# Tracing mutations in a nanobody designed against a BolA family regulator

The target is a bacterial BolA family transcriptional regulator.

Target sequence: MTEHKTQLSRASRIETQLRELFSPVHFVLTDQSSQHAGHAGARPGGETHYHLSMHAAAFQGLSRVARQRLVYDALREEFDTGLHALTLDLKEAAGA

Starting nanobody, numbered sequentially along the chain: EVQLVESGGGLVQAGGSLRLSCVASGIRYHSYLDAWYRQPPGNERDWVATISGHVGLEADSVKGRFTVSRDNAKNTLYLQMNSLEPEDTATYYCWDFRRKIWGQGTLVTVSS

Predicted complex (target, then binder):
Amino acid sequence: MTEHKTQLSRASRIETQLRELFSPVHFVLTDQSSQHAGHAGARPGGETHYHLSMHAAAFQGLSRVARQRLVYDALREEFDTGLHALTLDLKEAAGA
Amino acid sequence: EVQLVESGGGLVQAGGSLRLSCVASGIRYHSYLDAWYRQPPGNERDWVATISGHVGLEADSVKGRFTVSRDNAKNTLYLQMNSLEPEDTATYYCWDFRRKIWGQGTLVTVSS
């Protein structure tokens, strides 16, 4: 079966993937690309710089570095295709 | 109905090895976060290891000694524990992040 694919923005792909993987209780992804136009890593069309605030039960008991590694690994393809910078505010939350 | 069942715990002397298994029913492990946690007597559950489709991560306190892995054909999550220390004594649980379920736990006791 061939599913036609809507051309999703990077923000939409990130949100979909991270919600699937982490089921966060708080998720805010801010596109900061316009604030970095003309800087290293900027490109026409933007979608290169983001800030993520996410609270998820999966972070309970994890160090800051471990939390970041999980998120960076989940988004590896986005970094390979133009995501230049992602700053992170990752906090635990009560799990189910 | 989805269930996780841990096994492989027991009594072992310091320096020994155990392999824990977590068998899932009604779910598949690939493409999702799965984790091992442990609860030492009288303490809260602590993260031990997490596996995703590409990466296994182990807590610093067990890095180099414990390895998380997954066998999708058997729908089983593993924790290989080597060079066990008395501080590793705990009930070990598997956790399915997507479905938010814990297994029943398997007790590991490491004697000095």
């Amino acid at each position: 079966m061939t599913e036609h694919k809507t051309q999703l923005s990077r923000a939409s792909r990130i949100e979909t993937q991270l919600r699937e993987l982490f089921s966060p209780v708080h998720f805010v992804l801010t596109d900061q690309s316009s604030q970095h136009a003309g800087h290293a890593g900027a490109r026409p069309g933007g979608e290169t710089h983001y800030h993520l605030s996410m609270h998820a039960a999966a972070f309970q008991g994890l160090s800051r570095v471990a939390r970041q590694r999980l998120v960076y690994d989940a988004l590896r393809e986005e970094f390979d295709t133009g995501l230049h910078a992602l700053t992170l505010d990752l906090k635990e939350a009560a799990g189910a | 109905e989805v269930q996780l069942v841990e096994s492989g715990g027991g009594l072992v002397q310091a320096g020994g090895s155990l392999r824990l298994s977590c068998v899932a029913s009604g779910i598949r492990y690939h493409s999702y976060l799965d984790a091992w946690y442990r609860q030492p007597p009288g303490n809260e559950r602590d993260w031990v290891a997490t596996i995703s489709g590409h990466v296994g991560l182990e807590a610093d306190s067990v890095k180099g000694r414990f390895t998380v892995s997954r066998d999708n054909a058997k729908n089983t999550l593993y924790l290989q524990m080597n060079s066990l220390e008395p501080e590793d004594t705990a009930t070990y649980y598997c956790w399915d992040f997507r479905r938010k379920i814990w297994g029943q736990g398997t007790l590991v006791t490491v004697s000095s």

Every structure and every effect on binding described here is computed rather than measured.

## 1. S31V, L57M and F97I

Following S31V, L57M and F97I, the target is predicted to be bound less well than by the starting nanobody. There is one mutation in each CDR, but neither sequence can be placed reliably on the target, so no contacts explain the drop. The starting design remains the parent sequence.

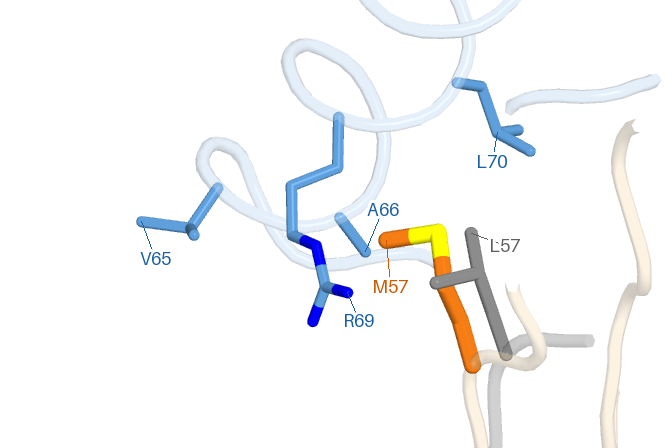
L57M beside target V65, A66, R69 and L70, with the old side chain in gray, the new one in orange and target residues in blue. Each close-up shows one of several predicted models, with close polar atoms joined by dashes; only those that persist from model to model count as bonds in the text.

## 2. K100Y

K100Y appears detrimental to predicted binding. It trades a flexible, positively charged CDR3 side chain for an aromatic ring. With the binding geometry still uncertain, the loss has no evident structural cause, and the lysine stays.

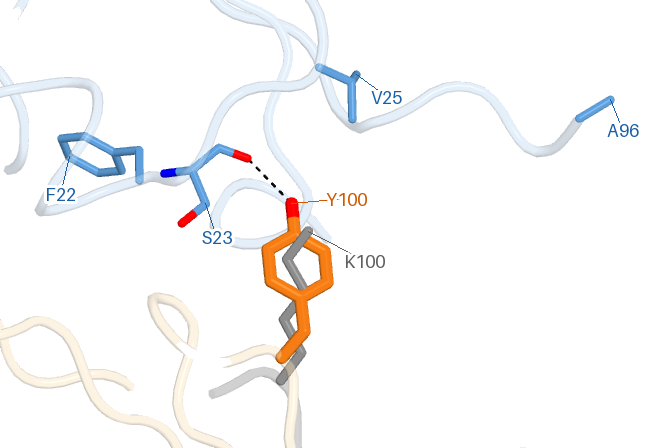
K100Y with target F22, S23, V25 and A96.

## 3. G53L, V55A and R98K

The variant with G53L, V55A and R98K is predicted to bind more tightly than the parent sequence, and a credible complex now emerges. In CDR2, L53 rests against target A74 and hydrogen-bonds through its backbone to target D73, which the binder's A55 just grazes. In CDR3, K98 forms a salt bridge with target E20.

Leucine offers more nonpolar surface and less backbone freedom than glycine, which may help settle CDR2 against the target helix. The mutations arrive together, though, so none can take the credit alone. All three are carried forward.

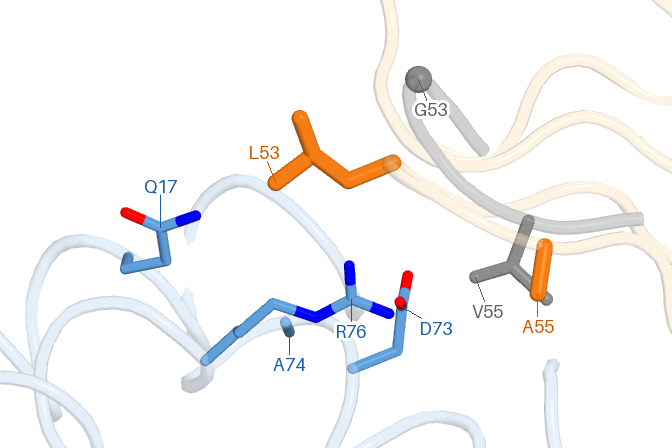
G53L and V55A with target Q17, D73, A74 and R76.

## 4. Y32T

The binder bearing Y32T is expected to engage the target about as tightly as the parent sequence does. Tyrosine and threonine alike only brush target L21 from this CDR1 position, suggesting that the ring contributes little. Elsewhere, framework W47 gains contact with target A66, while the binder's L53 backbone hydrogen bond and K98 salt bridge disappear. The mutation is not kept.

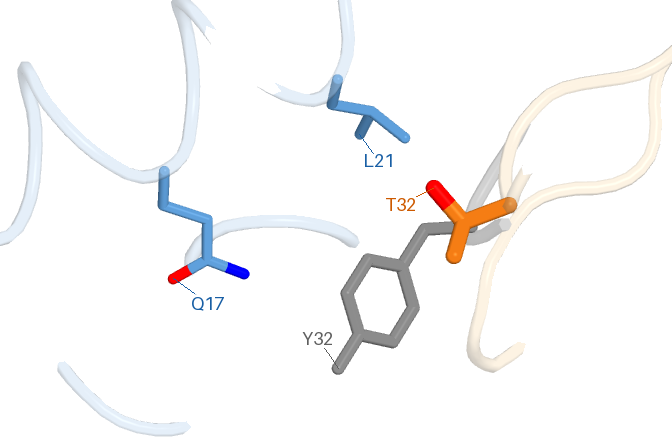
Y32T near target Q17 and L21.

## 5. S52F

With S52F, the target is predicted to be bound less well than by the parent sequence. The CDR2 serine hydrogen-bonds to target D73, whereas phenylalanine has no hydroxyl to offer a carboxylate and needs much more room. Either difference could explain why the model no longer finds a dependable placement. S52 stays.

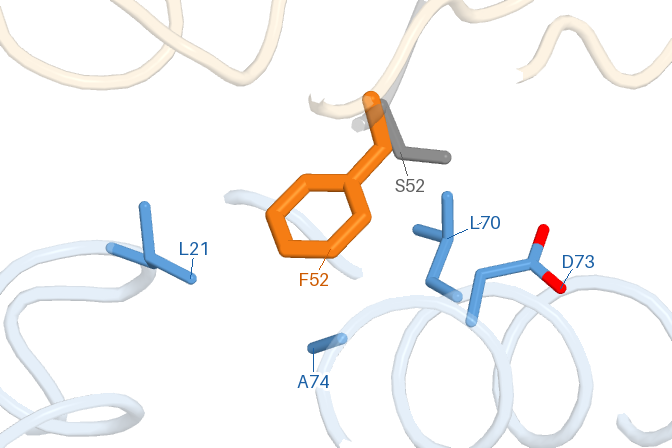
S52F among target L21, L70, D73 and A74.

## 6. H54N, A55K and L57I

Together, H54N, A55K and L57I appear severely detrimental to modelled binding. In the parent's CDR2, H54 hydrogen-bonds to target D73 and lies against target R76, A55 skims that same aspartate, and L57 covers target A66, R69 and L70. The variant has no trustworthy docking geometry and is dropped. Disturbing this grip on the helix is a likely cause, although the individual effects cannot be separated.

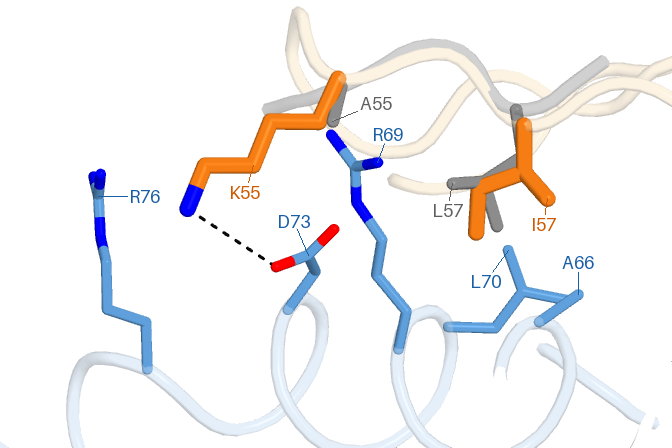
L57I and A55K with target A66, R69, L70, D73 and R76.

## 7. H54S

The H54S variant is computed to bind far less tightly than the parent sequence. Histidine uses its ring and backbone to hydrogen-bond with target D73, engaging both the side chain and main chain of that residue. Serine is polar but probably too short to reproduce this arrangement or the packing against target R76. The complex becomes poorly defined, and H54 is retained.

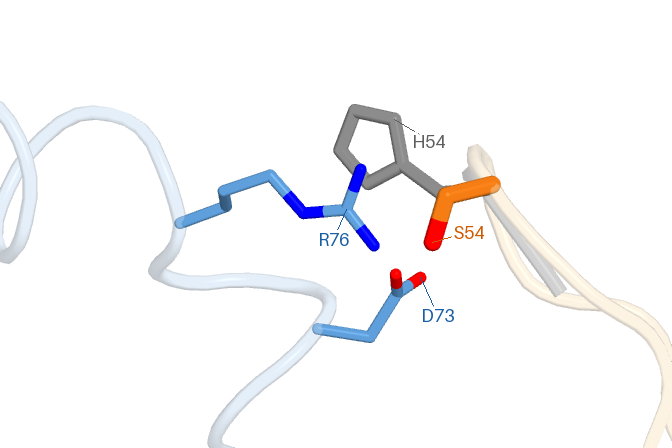
H54S, superimposed on the parent's pose, with target D73 and R76.

## 8. H54W

The binder bearing H54W is predicted to hold the target far more weakly than the parent sequence does, and cannot be positioned with confidence. Tryptophan preserves an aromatic ring and an NH donor, so those features alone seem insufficient. The site at target D73 and R76 probably depends on the size and geometry of the imidazole.

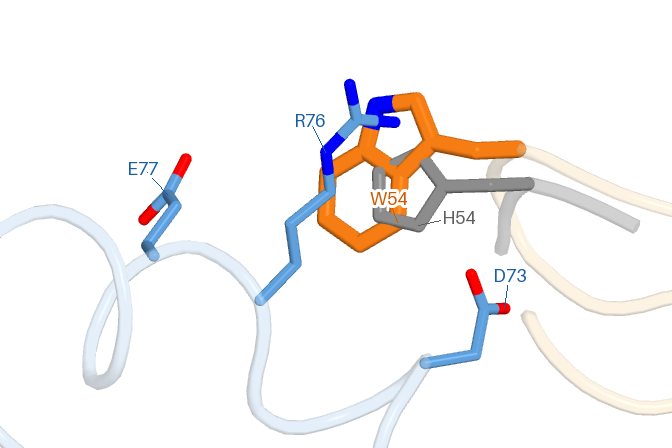
H54W beside target D73, R76 and E77.

## 9. S52L, L53G and H54E

Following S52L, L53G and H54E, predicted binding is weaker than for the parent sequence, and the binder's placement is uncertain. Each original residue hydrogen-bonds to target D73. The variant removes a hydroxyl, loosens the backbone and introduces an acid where it could repel that aspartate. Any of these might contribute, and none is kept.

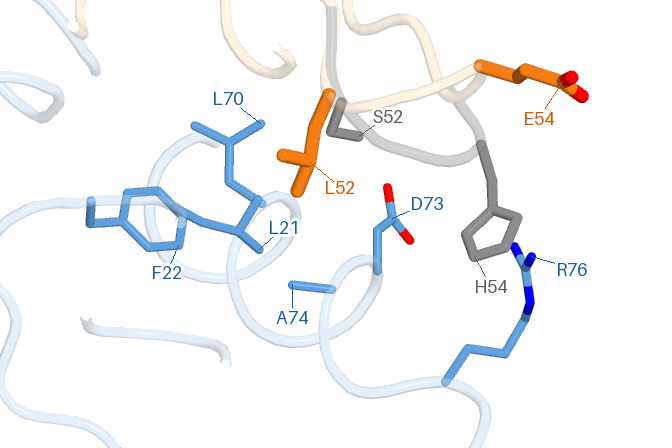
S52L and H54E with target L21, F22, L70, D73, A74 and R76.

## 10. F97N

F97N appears strongly beneficial to predicted binding. In CDR3, phenylalanine leans on target A58, while asparagine instead hydrogen-bonds to the backbone of target L21. The binder also gains packing between its W47 and target A66, and between its K100 and target A57.

A reasonable reading is that the smaller amide satisfies an available main-chain group and lets the surrounding surfaces fit more closely. This variant becomes the parent sequence.

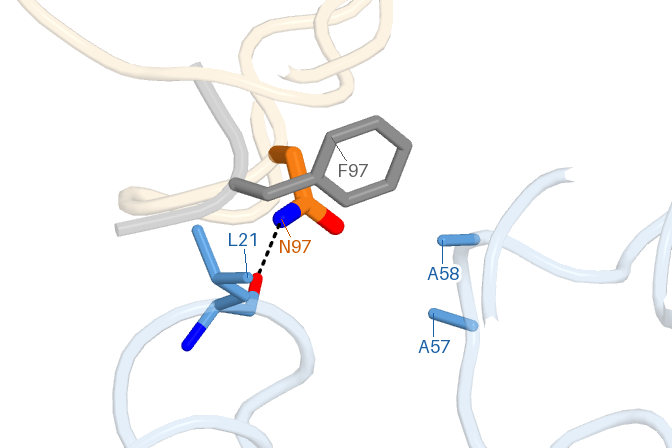
F97N with target L21, A57 and A58.

## 11. H54R

The H54R variant is expected to bind less tightly than the new parent sequence. Histidine's hydrogen bonds to target D73 vanish, and the arginine sits near target R76, where like charges probably repel. The binder's T50 also loses contact with target L70, and its S52 no longer bonds to target D73. Histidine stays.

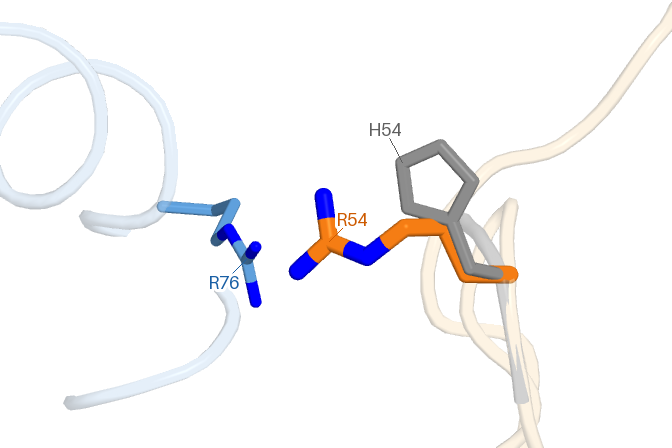
H54R and target R76, with the parent superimposed on the variant's pose.

## 12. L33P

In the model, the binder bearing L33P engages the target about as tightly as the parent sequence does. The CDR1 leucine lies against target L21, F22, A58 and L70, whereas proline reaches only F22. The contacts do not explain why giving up this nonpolar packing costs so little. Leucine is retained.

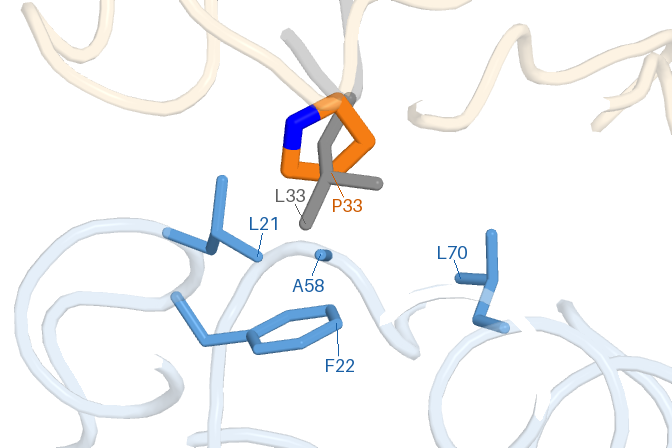
L33P among target L21, F22, A58 and L70.

## 13. H54D

After H54D, the target is predicted to be bound less well than by the parent sequence. Aspartate makes no lasting contact, plausibly because a short acid is a poor partner for target D73, and the binder's L53 loses its backbone bond to that residue. A like-charge approach between binder K63 and target R69 also disappears, but any relief seems insufficient. The parent sequence is unchanged.

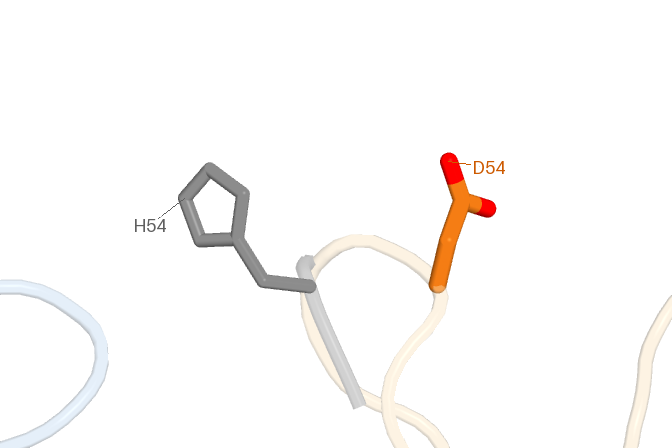
H54D, with the parent superimposed on the variant's pose.

## 14. G56E

G56E appears beneficial to computed binding. Neither glycine nor glutamate makes a persistent target contact from this CDR2 position, so the effect is presumably indirect. Binder L53 now meets target L21, framework W102 meets target Q60, and binder K63 is no longer close to target R69.

Replacing glycine may restrict the loop, and the added negative charge may improve the local electrostatics, but this variant cannot distinguish those possibilities. G56E joins the parent sequence.

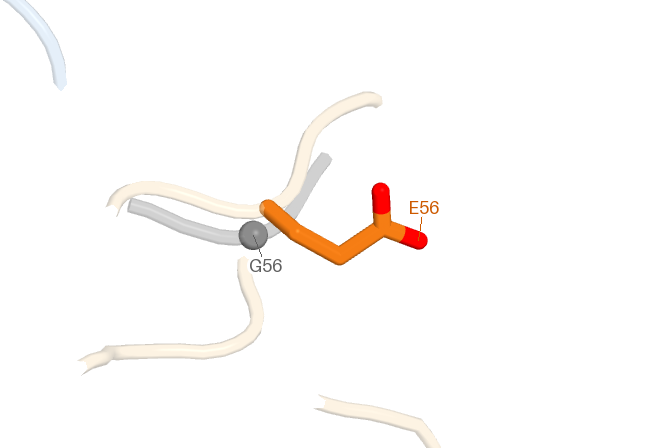
The G56E site on the binder.

## 15. H54E

The H54E variant is predicted to bind far less tightly than the parent sequence. The nanobody shifts on the target, and glutamate finds no stable partner. Binder S52 and L53 lose their hydrogen bonds to target D73, and even K100, over in CDR3, leaves target A57. As with aspartate, losing the ring and introducing an acid near target D73 is the likely problem. The mutation is discarded.

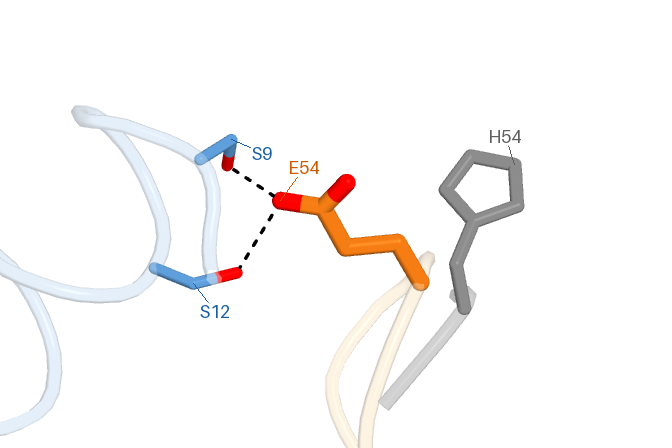
H54E with target S9 and S12, the parent superimposed on the variant's pose.

## 16. H54R alongside E56

The binder bearing H54R, now with E56 present, is expected to engage the target less tightly than the parent sequence does. This time arginine preserves the backbone-mediated bonds with target D73 and lies against target R76. It lacks histidine's side-chain bond to the carboxylate, however, and still brings positive charges together, while binder L53 loses target L21. Partial mimicry seems inadequate, and H54 stays.

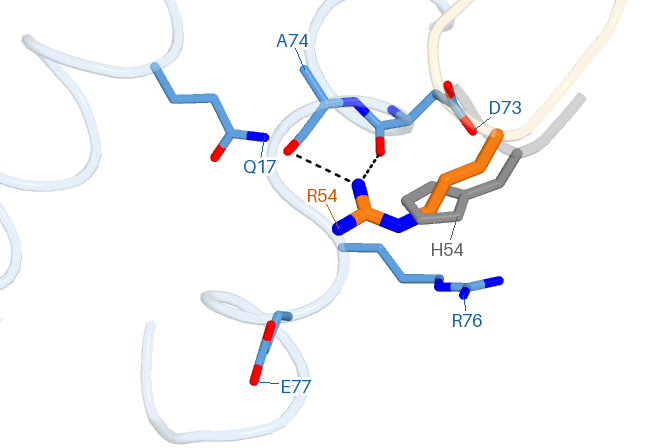
H54R with target Q17, D73, A74, R76 and E77.

## 17. S52L

Following S52L, the target is predicted to be held less well than by the parent sequence. Leucine nestles against target L21, F22 and L70. Binder Y32 also gains packing and a hydrogen bond with target E20, and binder A55 settles against target D73.

In exchange, the serine's bond to target D73 goes, along with the backbone bonds from binder L53 and H54, and binder L33 loses target L21. The polar network apparently matters more than the added packing, and serine is kept.

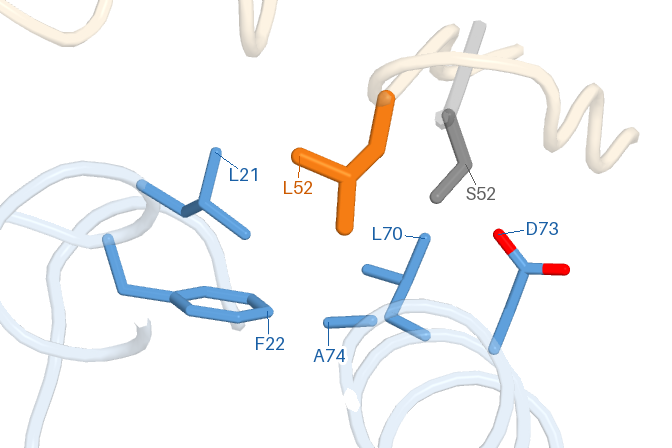
S52L among target L21, F22, L70, D73 and A74.

## 18. S52K, A55H and K100H

The combination of S52K, A55H and K100H appears highly detrimental to predicted binding, and leaves no reliable model of the complex. It removes the serine hydroxyl that bonds to target D73, enlarges the alanine beside that aspartate and replaces the lysine resting on target A57. The loss fits the other substitutions at binder position 52 but cannot be assigned to S52K alone. None is carried forward.

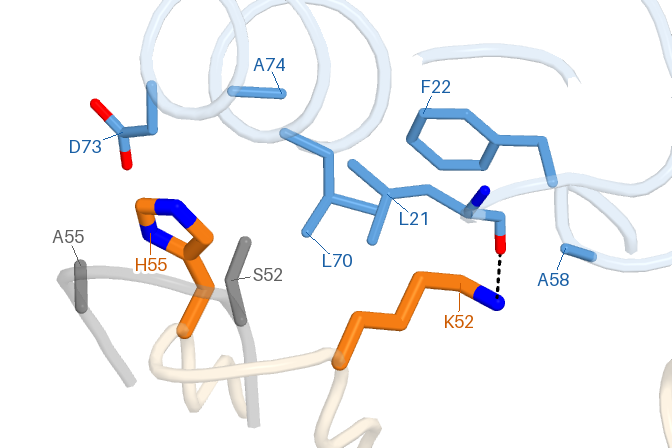
S52K and A55H with target L21, F22, A58, L70, D73 and A74.

## 19. N97A

The N97A variant is computed to bind far less tightly than the parent sequence. Alanine cannot make the amide's hydrogen bond to the target L21 backbone, and only grazes target F22, S23 and A58. Binder K98 gains a backbone bond to target S23, but binder Y37, W47 and K100 lose their packing on target Q60, A66 and A57, respectively.

Since both phenylalanine and alanine fare much worse than asparagine, its advantage probably lies in the amide, beyond simply being small. N97 stays.

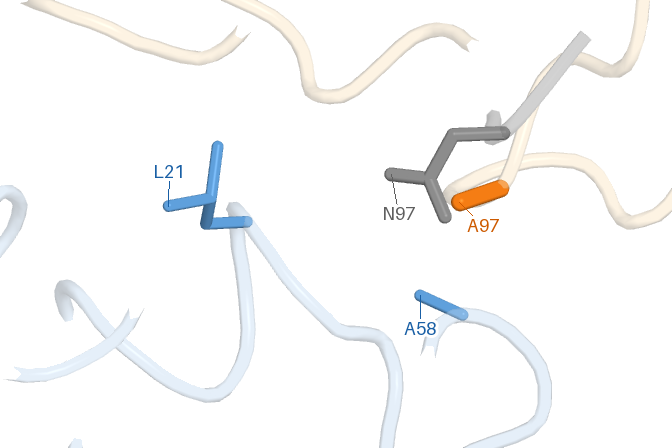
N97A beside target L21 and A58.

## The resulting design

The best design is variant 14, which carries G53L, V55A, G56E, F97N and R98K. It is predicted to bind far better than the starting nanobody, and its interface is modelled with moderate confidence.

Final sequence: EVQLVESGGGLVQAGGSLRLSCVASGIRYHSYLDAWYRQPPGNERDWVATISLHAELEADSVKGRFTVSRDNAKNTLYLQMNSLEPEDTATYYCWDNKRKIWGQGTLVTVSS

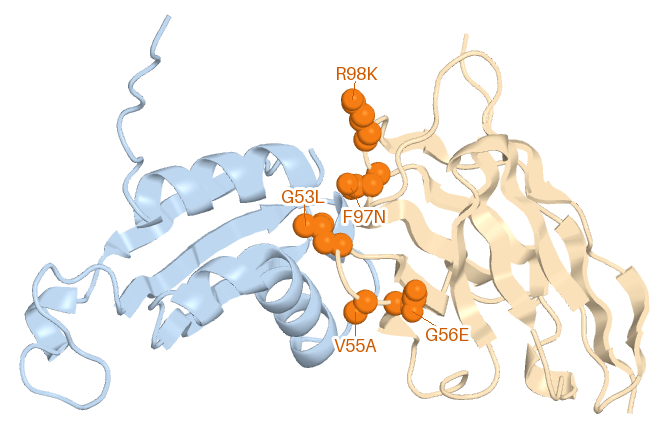
The whole final complex, with the target in pale blue, the binder in pale orange and side chains that differ from the start as orange spheres.

## What this target wants from a binder

The predictions favor a closely fitted polar grip on target D73, built from the binder's S52 hydroxyl, L53 backbone and H54, whose ring also lies against target R76. In CDR3, they favor asparagine at position 97, bonded to the backbone of target L21. Glutamate is preferred to glycine at binder position 56, apparently for indirect reasons.

Packing surrounds these anchors. Binder Y32, L33 and L53 gather around target L21, and binder L57 covers target A66, R69 and L70. Binder W95 and K100 meet target A57, while the framework aromatics Y37, W47 and W102 line the target loop from Q60 to L62. Most of these residues are not tested individually, though Y32T and L33P are tolerated.

The predictions argue against replacing the binder's H54, whether with a small polar residue, a larger ring, an acid or arginine. They also disfavor bulky side chains at position 52, and phenylalanine or alanine at 97. At these anchors, modelled binding is best served by keeping the hydrogen bonds, even when a substitution offers more nonpolar contact.